A binder for this site on phosphoenolpyruvate guanylyltransferase from Streptomycetaceae had to cover a mostly helical surface where oily side chains lie among charged and polar ones. Burying the former is generally rewarding, but stripping water from the latter has a cost unless they find new partners.

The target sequence: MWSVVLPVKPFSSAKSRLAAGLGPWRRELAHAFFLDTLRAVRATTGVRTVVVVTSDPLAATQARTMGAAVCPDTPGLGLNAAVRAGAARAAALNPRGPVAVLTADLPGLRPQELAEVLAQALRHRRTFVPDHTGTGTTVLTSLVPAALSPSFGAGSARSHAASGAFSIGPAADSGLRLDVDTPEDLVLATRRGVGSFTTAVLRLREALDPTAGPAHDVAASASS

The starting design, an 88-residue minibinder: MSPRERRERNERIARRSLRIALDTAQGNEFTFLFAMFVLLRQIVLRKNRELTQIAIDMAIEDQGISREELARRGEKPFPGFERAMNGE

Predicted starting complex, target first:
């Protein structure tokens, strides 16, 4: 049974590219993306343990409420340090389990999509899933937690491949590949279907800002 | 806009927003609480005290607790409410 690690940055500083199109709603969306991702992971067959790595007290409380363990994040050490800390925590909680790291910005993730990738990942020592652009990484797995060797960041799909991780490629429109960083990503995710936390934020934005741009059409389509 | 027209608009926004929270949650209390937290935070950022109070009153009524019962209990405002209304 898998351990899943979700590194989460403070929502107040997250998703700066969304701010240009969404203003103050950027923070609410980053928060909702995390909650939708965590809910989908918790509902995934084959996932025993979930570790949320965060320095945000609200994220930590919500993670515990949703049945995840919390691992402290040291601000300023970066994403890969958070991932390594989370993997070590996961190994302590689930010593026999392989580890998967997911980015916490997959609001359209469906549990079946993750379950299928995790089943495939058992055939390889390490695997990764490229994001929808093909340049980033949304999932990194290791059968041995200490061997995870994370290289998240710009161009990380290439870095993970060069390190020997096997590429698992669900369809590009899979919720497991569709991390949301830009307003265009949000439109794509919403058209495919997002979870109830993200749906709530989009509908509240429409109610409070009825003349706001592209999210008006997105909110109408996000009801799945 | 007149004060009356502003009140009426704020009431419509609050009712629609509460409806959205209830409909989206579909009985999941955690989703509902998140939606209400988002609503409250966004209202505070707009510094719209009237809309904030209307939304609070509607949420209290949805929980089945009357304003009279709250007054009888002698309870103070939530610790974070004044900080949020002052932009802290």
């Amino acid at each position: 049974m898998w351990s899943v690690v979700l590194p989460v940055k403070p929502f107040s500083s997250a998703k700066s590219r969304l701010a240009a199109g969404l203003g103050p709603w950027r923070r609410e969306l980053a928060h909702a993306f995390f909650l939708d991702t965590l809910r989908a992971v918790r509902a995934t067959t084959g996932v025993r343990t979930v570790v949320v790595v965060t320095s945000d007290p609200l994220a930590a409380t919500q993670a515990r409420t949703m049945g995840a363990a919390v691992c402290p994040d040291t601000p300023g050490l970066g994403l890969n340090a958070a991932v390594r800390a989370g993997a070590a925590r996961a190994a302590a909680l689930n010593p026999r389990g392989p580890v998967a790291v997911l980015t916490a910005d997959l609001p359209g993730l469906r549990p079946q999509e993750l379950a299928e990738v995790l089943a495939q990942a058992l055939r390889h020592r390490r695997t990764f899933v490229p994001d929808h652009t093909g340049t980033g990484t949304t999932v990194l797995t290791s059968l041995v937690p200490a061997a995870l060797s994370p290289s998240f960041g710009a161009g990380s799909a290439r870095s993970h491949a060069a390190s020997g991780a096997f590429s698992i490629g669900p369809a590009a429109d899979s919720g497991l590949r569709l991390d949301v960083d830009t307003p265009e990503d949000l439109v794509l995710a919403t058209r495919r279907g997002v979870g109830s936390f993200t749906t709530a934020v989009l509908r509240l934005r429409e109610a409070l800002d009825p003349t706001a741009g592209p999210a008006h059409d997105v909110a109408a389509s996000a009801s799945s | 806009m007149s004060p009356r027209e502003r009140r009426e608009r704020n009431e419509r926004i609050a009712r629609r927003s509460l409806r959205i929270a209830l409909d989206t949650a579909q009985g999941n209390e955690f989703t509902f609480l998140f939606a209400m937290f988002v609503l409250l935070r966004q209202i505070v950022l707009r510094k719209n005290r009237e809309l904030t109070q209307i939304a609070i009153d509607m949420a209290i009524e949805d929980q089945g607790i009357s304003r009279e019962e709250l007054a009888r209990r002698g309870e103070k405002p939530f610790p974070g409410f004044e900080r949020a209304m002052n932009g802290e």

All structures and outcomes here came from a structural model, so they are plausible predictions that no experiment has checked. Each design was made from the best design so far and compared with it.

The first design changed binder Glu88 to Gln, and predicted affinity was essentially unchanged. Neither side chain made lasting contact with the target from this terminal position, and Glu stayed.

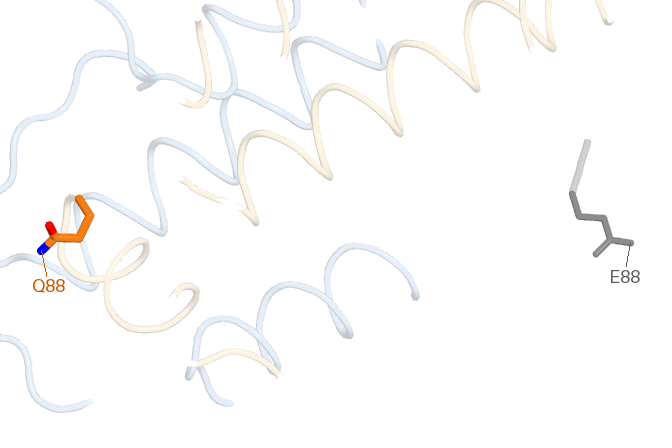
Glu88 to Gln, with no target residue near enough to draw; close-ups show the old side chain in gray, the new in orange and target residues in blue. Dashes in these pictures mark polar contacts in a single prediction; some don't hold up in repeat predictions, and the text doesn't count them.

With binder Phe34 to Met, predicted affinity fell sharply. The ring had nestled among the target's His31, Ala32, Leu35, Phe197 and Val201, and without it the model found no reliable binding mode. Met is also hydrophobic, so the ring's shape probably mattered.

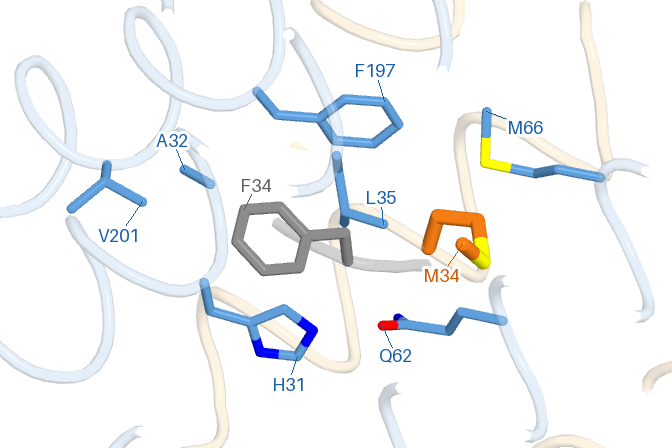
Phe34 to Met, with target His31, Ala32, Leu35, Phe197 and Val201.

Replacing binder Leu39 with Gln and Arg41 with Ile was computed to be very unfavorable. Leu39 had rested against target Leu204 and Leu208, while Arg41 formed a salt bridge with target Glu28. The pair removed both an oily contact and a charge pair, and either could account for the uncertain pose that resulted.

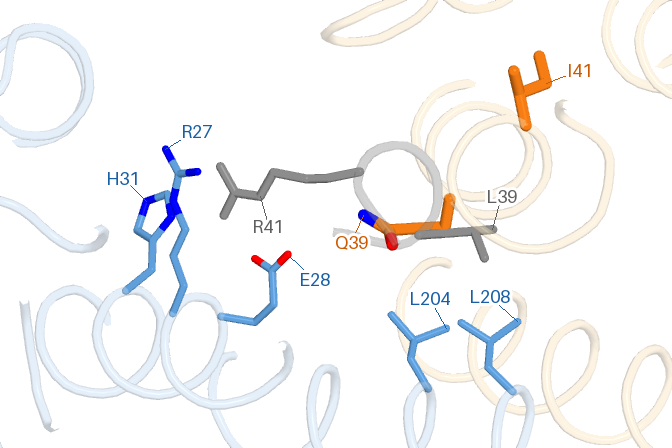
Leu39 to Gln and Arg41 to Ile, with target Glu28, Leu204 and Leu208.

The design with Phe37 to Asn and Val38 to Phe was far less likely to bind, by the model. Binder Phe37 had covered target His31 and Leu58, and Val38 had fitted against target Glu28, Val201 and Leu204. No dependable pose emerged, perhaps through lost coverage at 37, crowding at 38, or both.

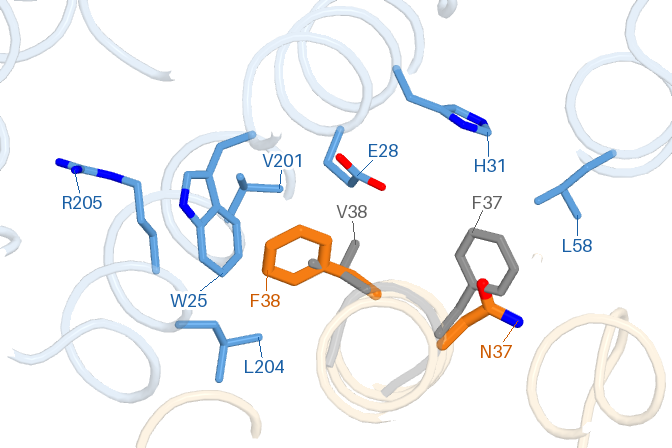
Phe37 to Asn and Val38 to Phe, with target Glu28, His31, Leu58, Val201 and Leu204.

Binder Phe34 to Thr was predicted to destabilize the complex severely. The model could not place this binder with confidence, and a short, partly polar side chain presumably left the ring's space by target Leu35 and Phe197 unfilled.

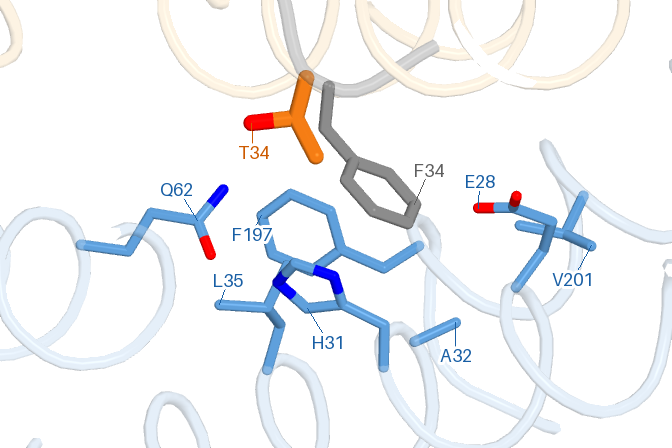
Phe34 to Thr, with target His31, Leu35, Phe197 and Val201.

Changing Arg16 to Ala left predicted affinity about level. The binder's first helix lost a contact with target Ala207, which apparently contributed little. Arg16 was retained.

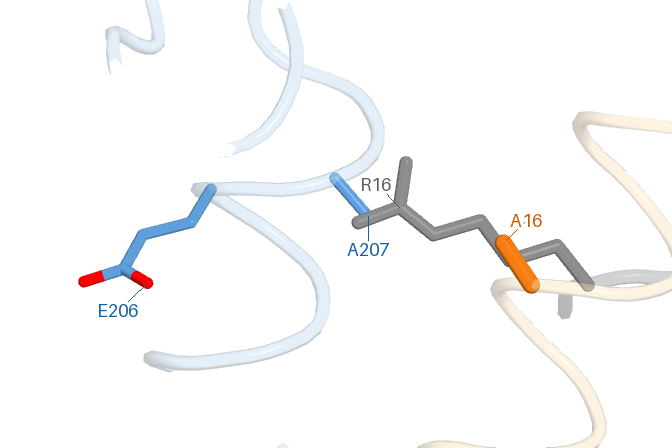
Arg16 to Ala, with target Glu206 and Ala207.

Predicted affinity decreased greatly with binder Val38 to His and Arg41 to Lys, and no convincing complex formed. Lys kept the charge that had paired with target Glu28, so suspicion fell on the larger, polar His beside target Val201 and Leu204, though it was not tested alone.

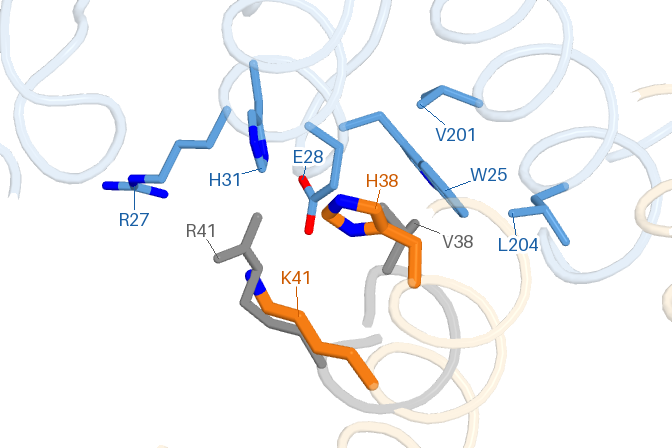
Val38 to His and Arg41 to Lys, with target Glu28, Val201 and Leu204.

With binder Phe30 to His, predicted affinity rose, giving a new best design so far. Phe had touched target Leu35, Gln62, Met66 and Phe197; His kept Met66 and Phe197 and reached Thr65, while binder Phe37 lost contact with target His31. A smaller side chain may have suited this partly polar edge, but the contacts did not clearly explain the gain.

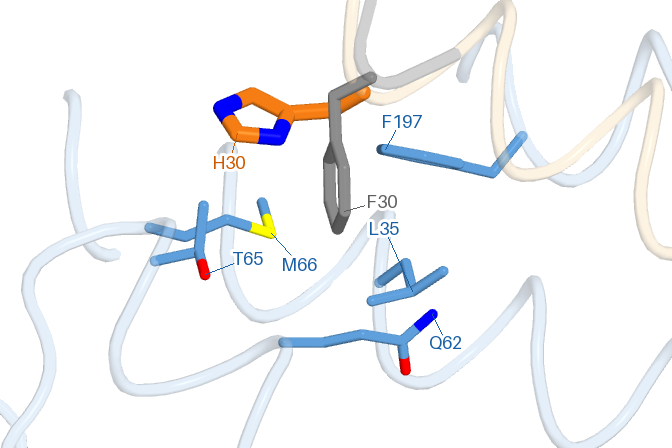
Phe30 to His, with target Leu35, Gln62, Thr65, Met66 and Phe197.

Binder Ile13 to Asn with Arg41 to Gln was computed to be unfavorable. Ile13 had only grazed target Ala207 and Leu208, and Asn did not hold even that contact. Neutral Gln eased the like-charge approach to target Arg27 but gave up the Glu28 salt bridge, possibly a poor trade. Binder Gln42 also took over from Leu39 against target Leu208.

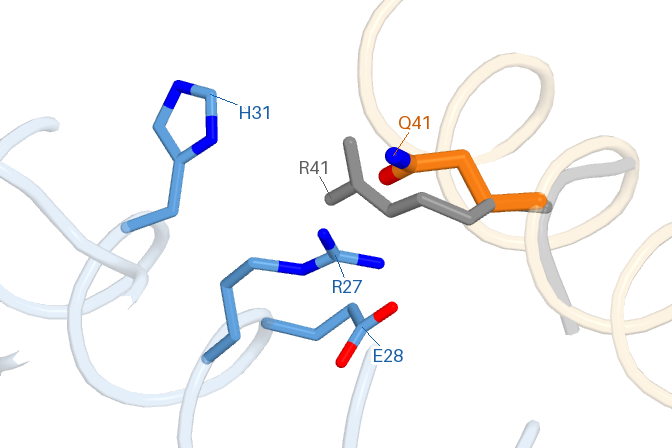
Arg41 to Gln, with target Arg27, Glu28 and His31.

Binder Phe34 to Arg lowered predicted affinity drastically and left no trustworthy pose. It likely forced a charge into the largely nonpolar pocket around target Leu35, Phe197 and Val201.

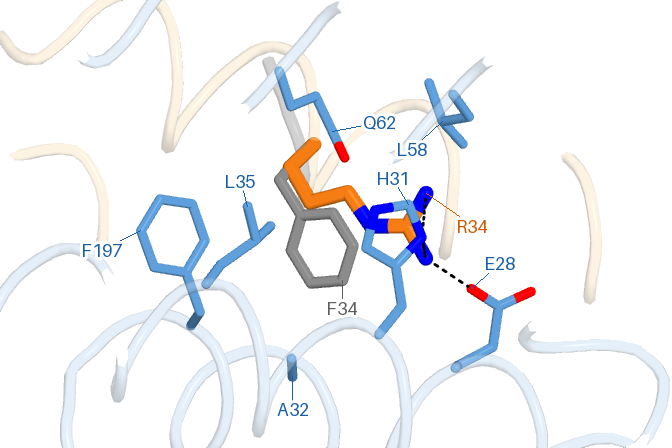
Phe34 to Arg, with target His31, Ala32, Leu35 and Phe197.

Taking binder Thr24 to Trp and His30 to Trp was predicted to be strongly destabilizing. Thr24 had lain against target Ser196, Thr199 and Ala200 and hydrogen-bonded to Arg203, while His30 met target Thr65, Met66 and Phe197. The pose became unreliable, suggesting that at least one spot lacked room for an indole.

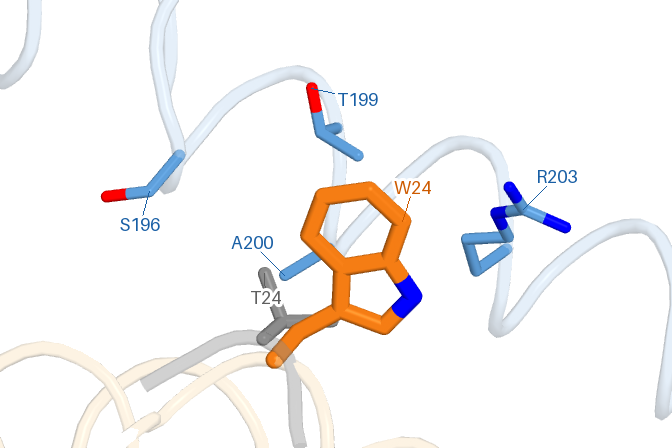
Thr24 to Trp, with target Ser196, Thr199, Ala200 and Arg203.

Predicted affinity increased with binder Thr31 to Asp and Val44 to Lys, and both were carried forward. Asp turned a hydrogen bond with target Arg39 into a salt bridge, kept the bond to Ser196 and touched Phe197. Position 44 stayed clear of the target, making Asp the likelier cause, although the two were not separated. Binder Phe37 regained target His31, while Thr24 lost target Ser196, Thr199 and Arg203.

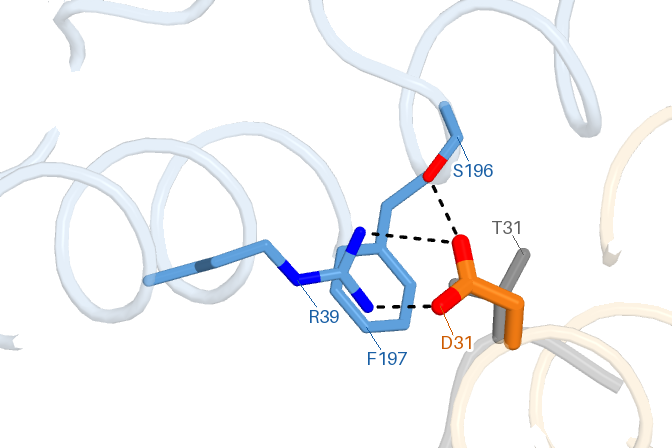
Thr31 to Asp, with target Arg39, Ser196 and Phe197.

Binder Thr24 to Ser made binding less likely, by the model. Thr had pressed against target Ala200, which Ser hardly reached, so the methyl group probably supplied useful packing.

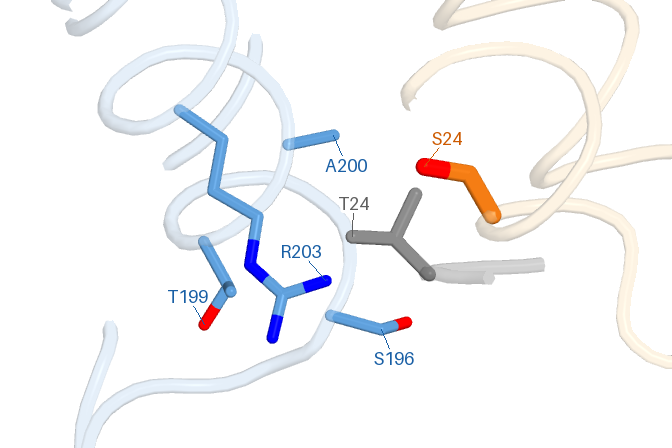
Thr24 to Ser, with target Ser196, Thr199, Ala200 and Arg203.

Binder Ala35 to Leu was predicted to stabilize the complex and was kept. Ala had only brushed target Ala200 and Leu204, whereas Leu sat firmly on Ala200, which binder Ile20 now touched too. The added nonpolar contact seemingly outweighed the loss of binder Asp31's bonds to target Arg39 and Ser196.

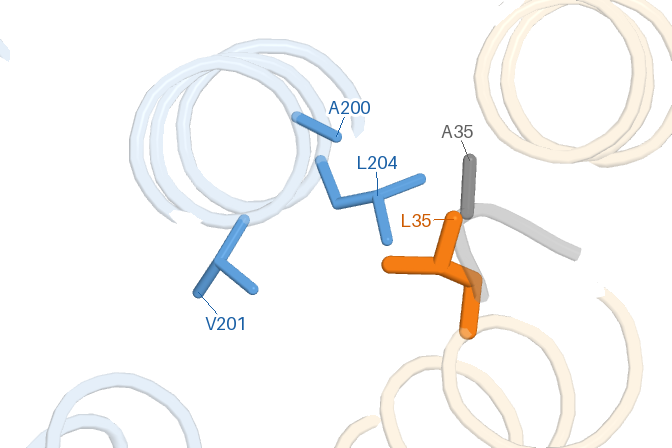
Ala35 to Leu, with target Ala200, Val201 and Leu204.

Predicted affinity rose with Pro77 to Ile, which joined the best design so far. Pro, in the binder's fourth helix, had made no stable contact, and Ile only skimmed target Leu58, Thr61 and Thr65. The benefit may have been indirect, since binder His30 now met target Leu35 and Phe197 and replaced Asp31 as the hydrogen-bond partner of target Gln62.

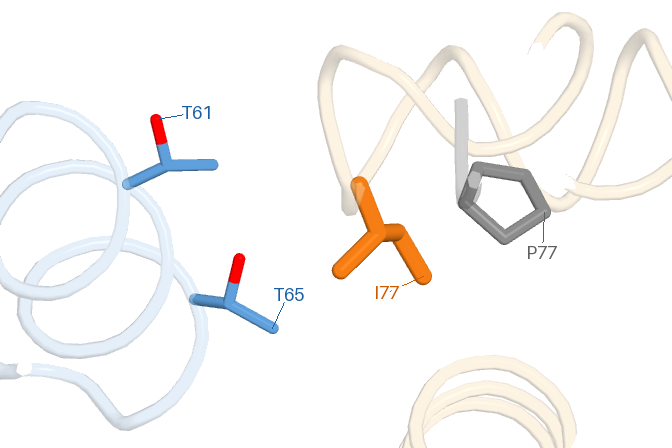
Pro77 to Ile, with target Thr61 and Thr65.

Predicted affinity fell for binder Ile13 to Lys with Leu35 to Ile. Ile35 touched target Ala200 and Leu204 just as Leu by then did, but Lys13 lost the contact Ile13 had developed with target Leu208. Binder Arg16 and Ile20 shed contacts too, so the first helix may have loosened, though neither replacement was isolated.

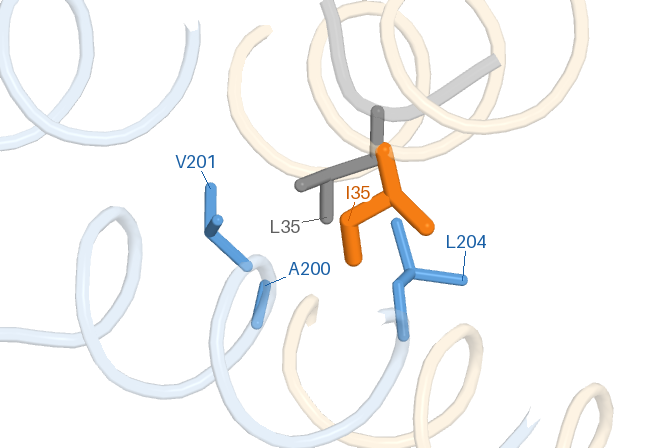
Leu35 to Ile, with target Ala200, Val201 and Leu204.

Binder Arg19 to Glu was computed to be roughly neutral and was not kept. Neither residue engaged the target consistently, which probably explained why reversing the charge mattered so little.

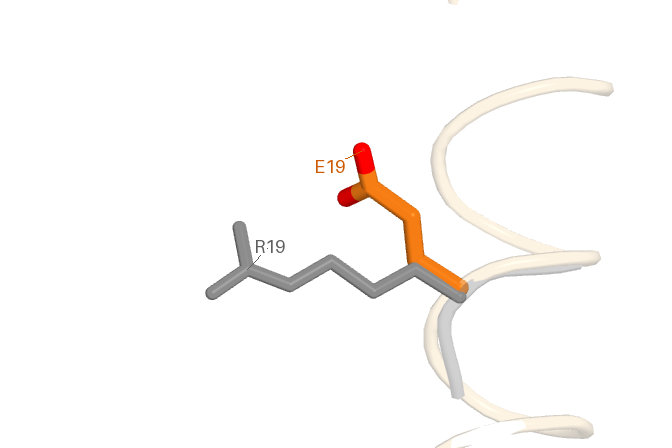
Arg19 to Glu, with no target residue near enough to draw.

Binder His30 to Met with Leu35 to Ala increased predicted affinity, and both were kept. Met gave up the hydrogen bond to target Gln62 and lay against Gln62, Met66 and Phe197, while Ala35 retreated to slight contact with target Ala200 and Leu204. Binder Asp23 gained a salt bridge with target Arg203, and Asp31 bonded to target Ser196 again. Flexible Met may have allowed a better seating, but the credit belonged to the pair.

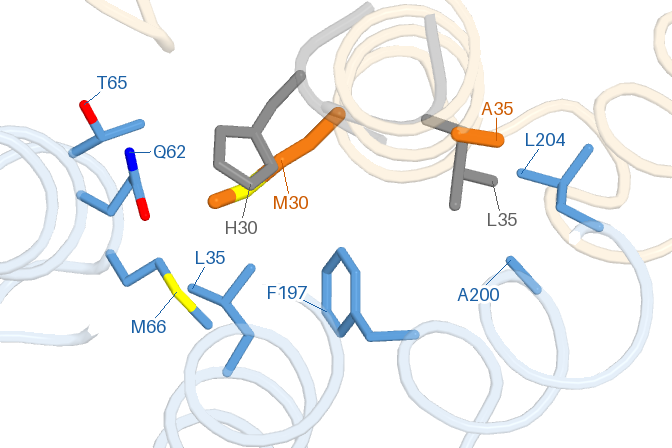
His30 to Met and Leu35 to Ala, with target Gln62, Met66, Phe197, Ala200 and Leu204.

That design was the best overall, with a confidently modelled interface and far higher predicted affinity than the start. Its net replacements were Phe30 to Met, Thr31 to Asp, Val44 to Lys and Pro77 to Ile.

The final sequence: MSPRERRERNERIARRSLRIALDTAQGNEMDFLFAMFVLLRQIKLRKNRELTQIAIDMAIEDQGISREELARRGEKIFPGFERAMNGE

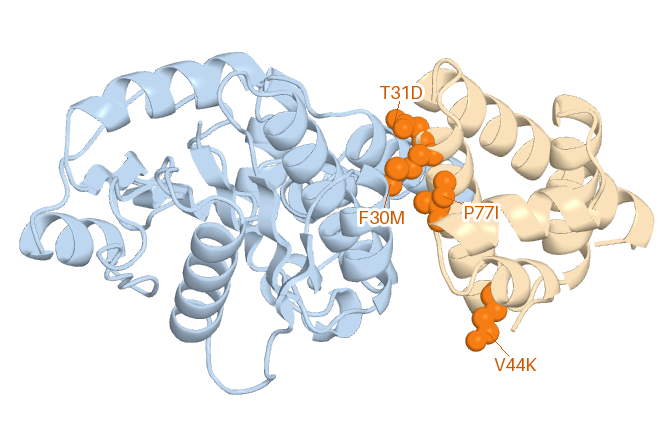
The final complex, with the target pale blue, the binder pale orange and side chains that differ from the start as orange spheres.

The predictions favored a hydrophobic core on the binder's second helix, above all Phe34 in the pocket by target His31, Leu35, Phe197 and Val201. Phe37, compact Val38 and Leu39 extended that core over target Leu58, Leu204 and Leu208, though they were tested only in paired replacements. Around it, the model preferred a medium-sized side chain such as Met at binder position 30, Thr over Ser at 24, and Ile over Pro at 77. Position 35 suited Leu alongside His30, while Ala served alongside Met30.

At the rim, the favored design matched charges, with binder Asp31 facing target Arg39, Asp23 facing Arg203, Arg41 facing Glu28 and Arg46 facing Asp209. The replacements tried at binder positions 16, 19 and 88 made little difference. The predictions argued most firmly against losing the ring at 34. With less certainty about the individual culprits, they also argued against bulk at 24, 30 or 38, polar residues at 13, 37 or 39, and giving up Arg41.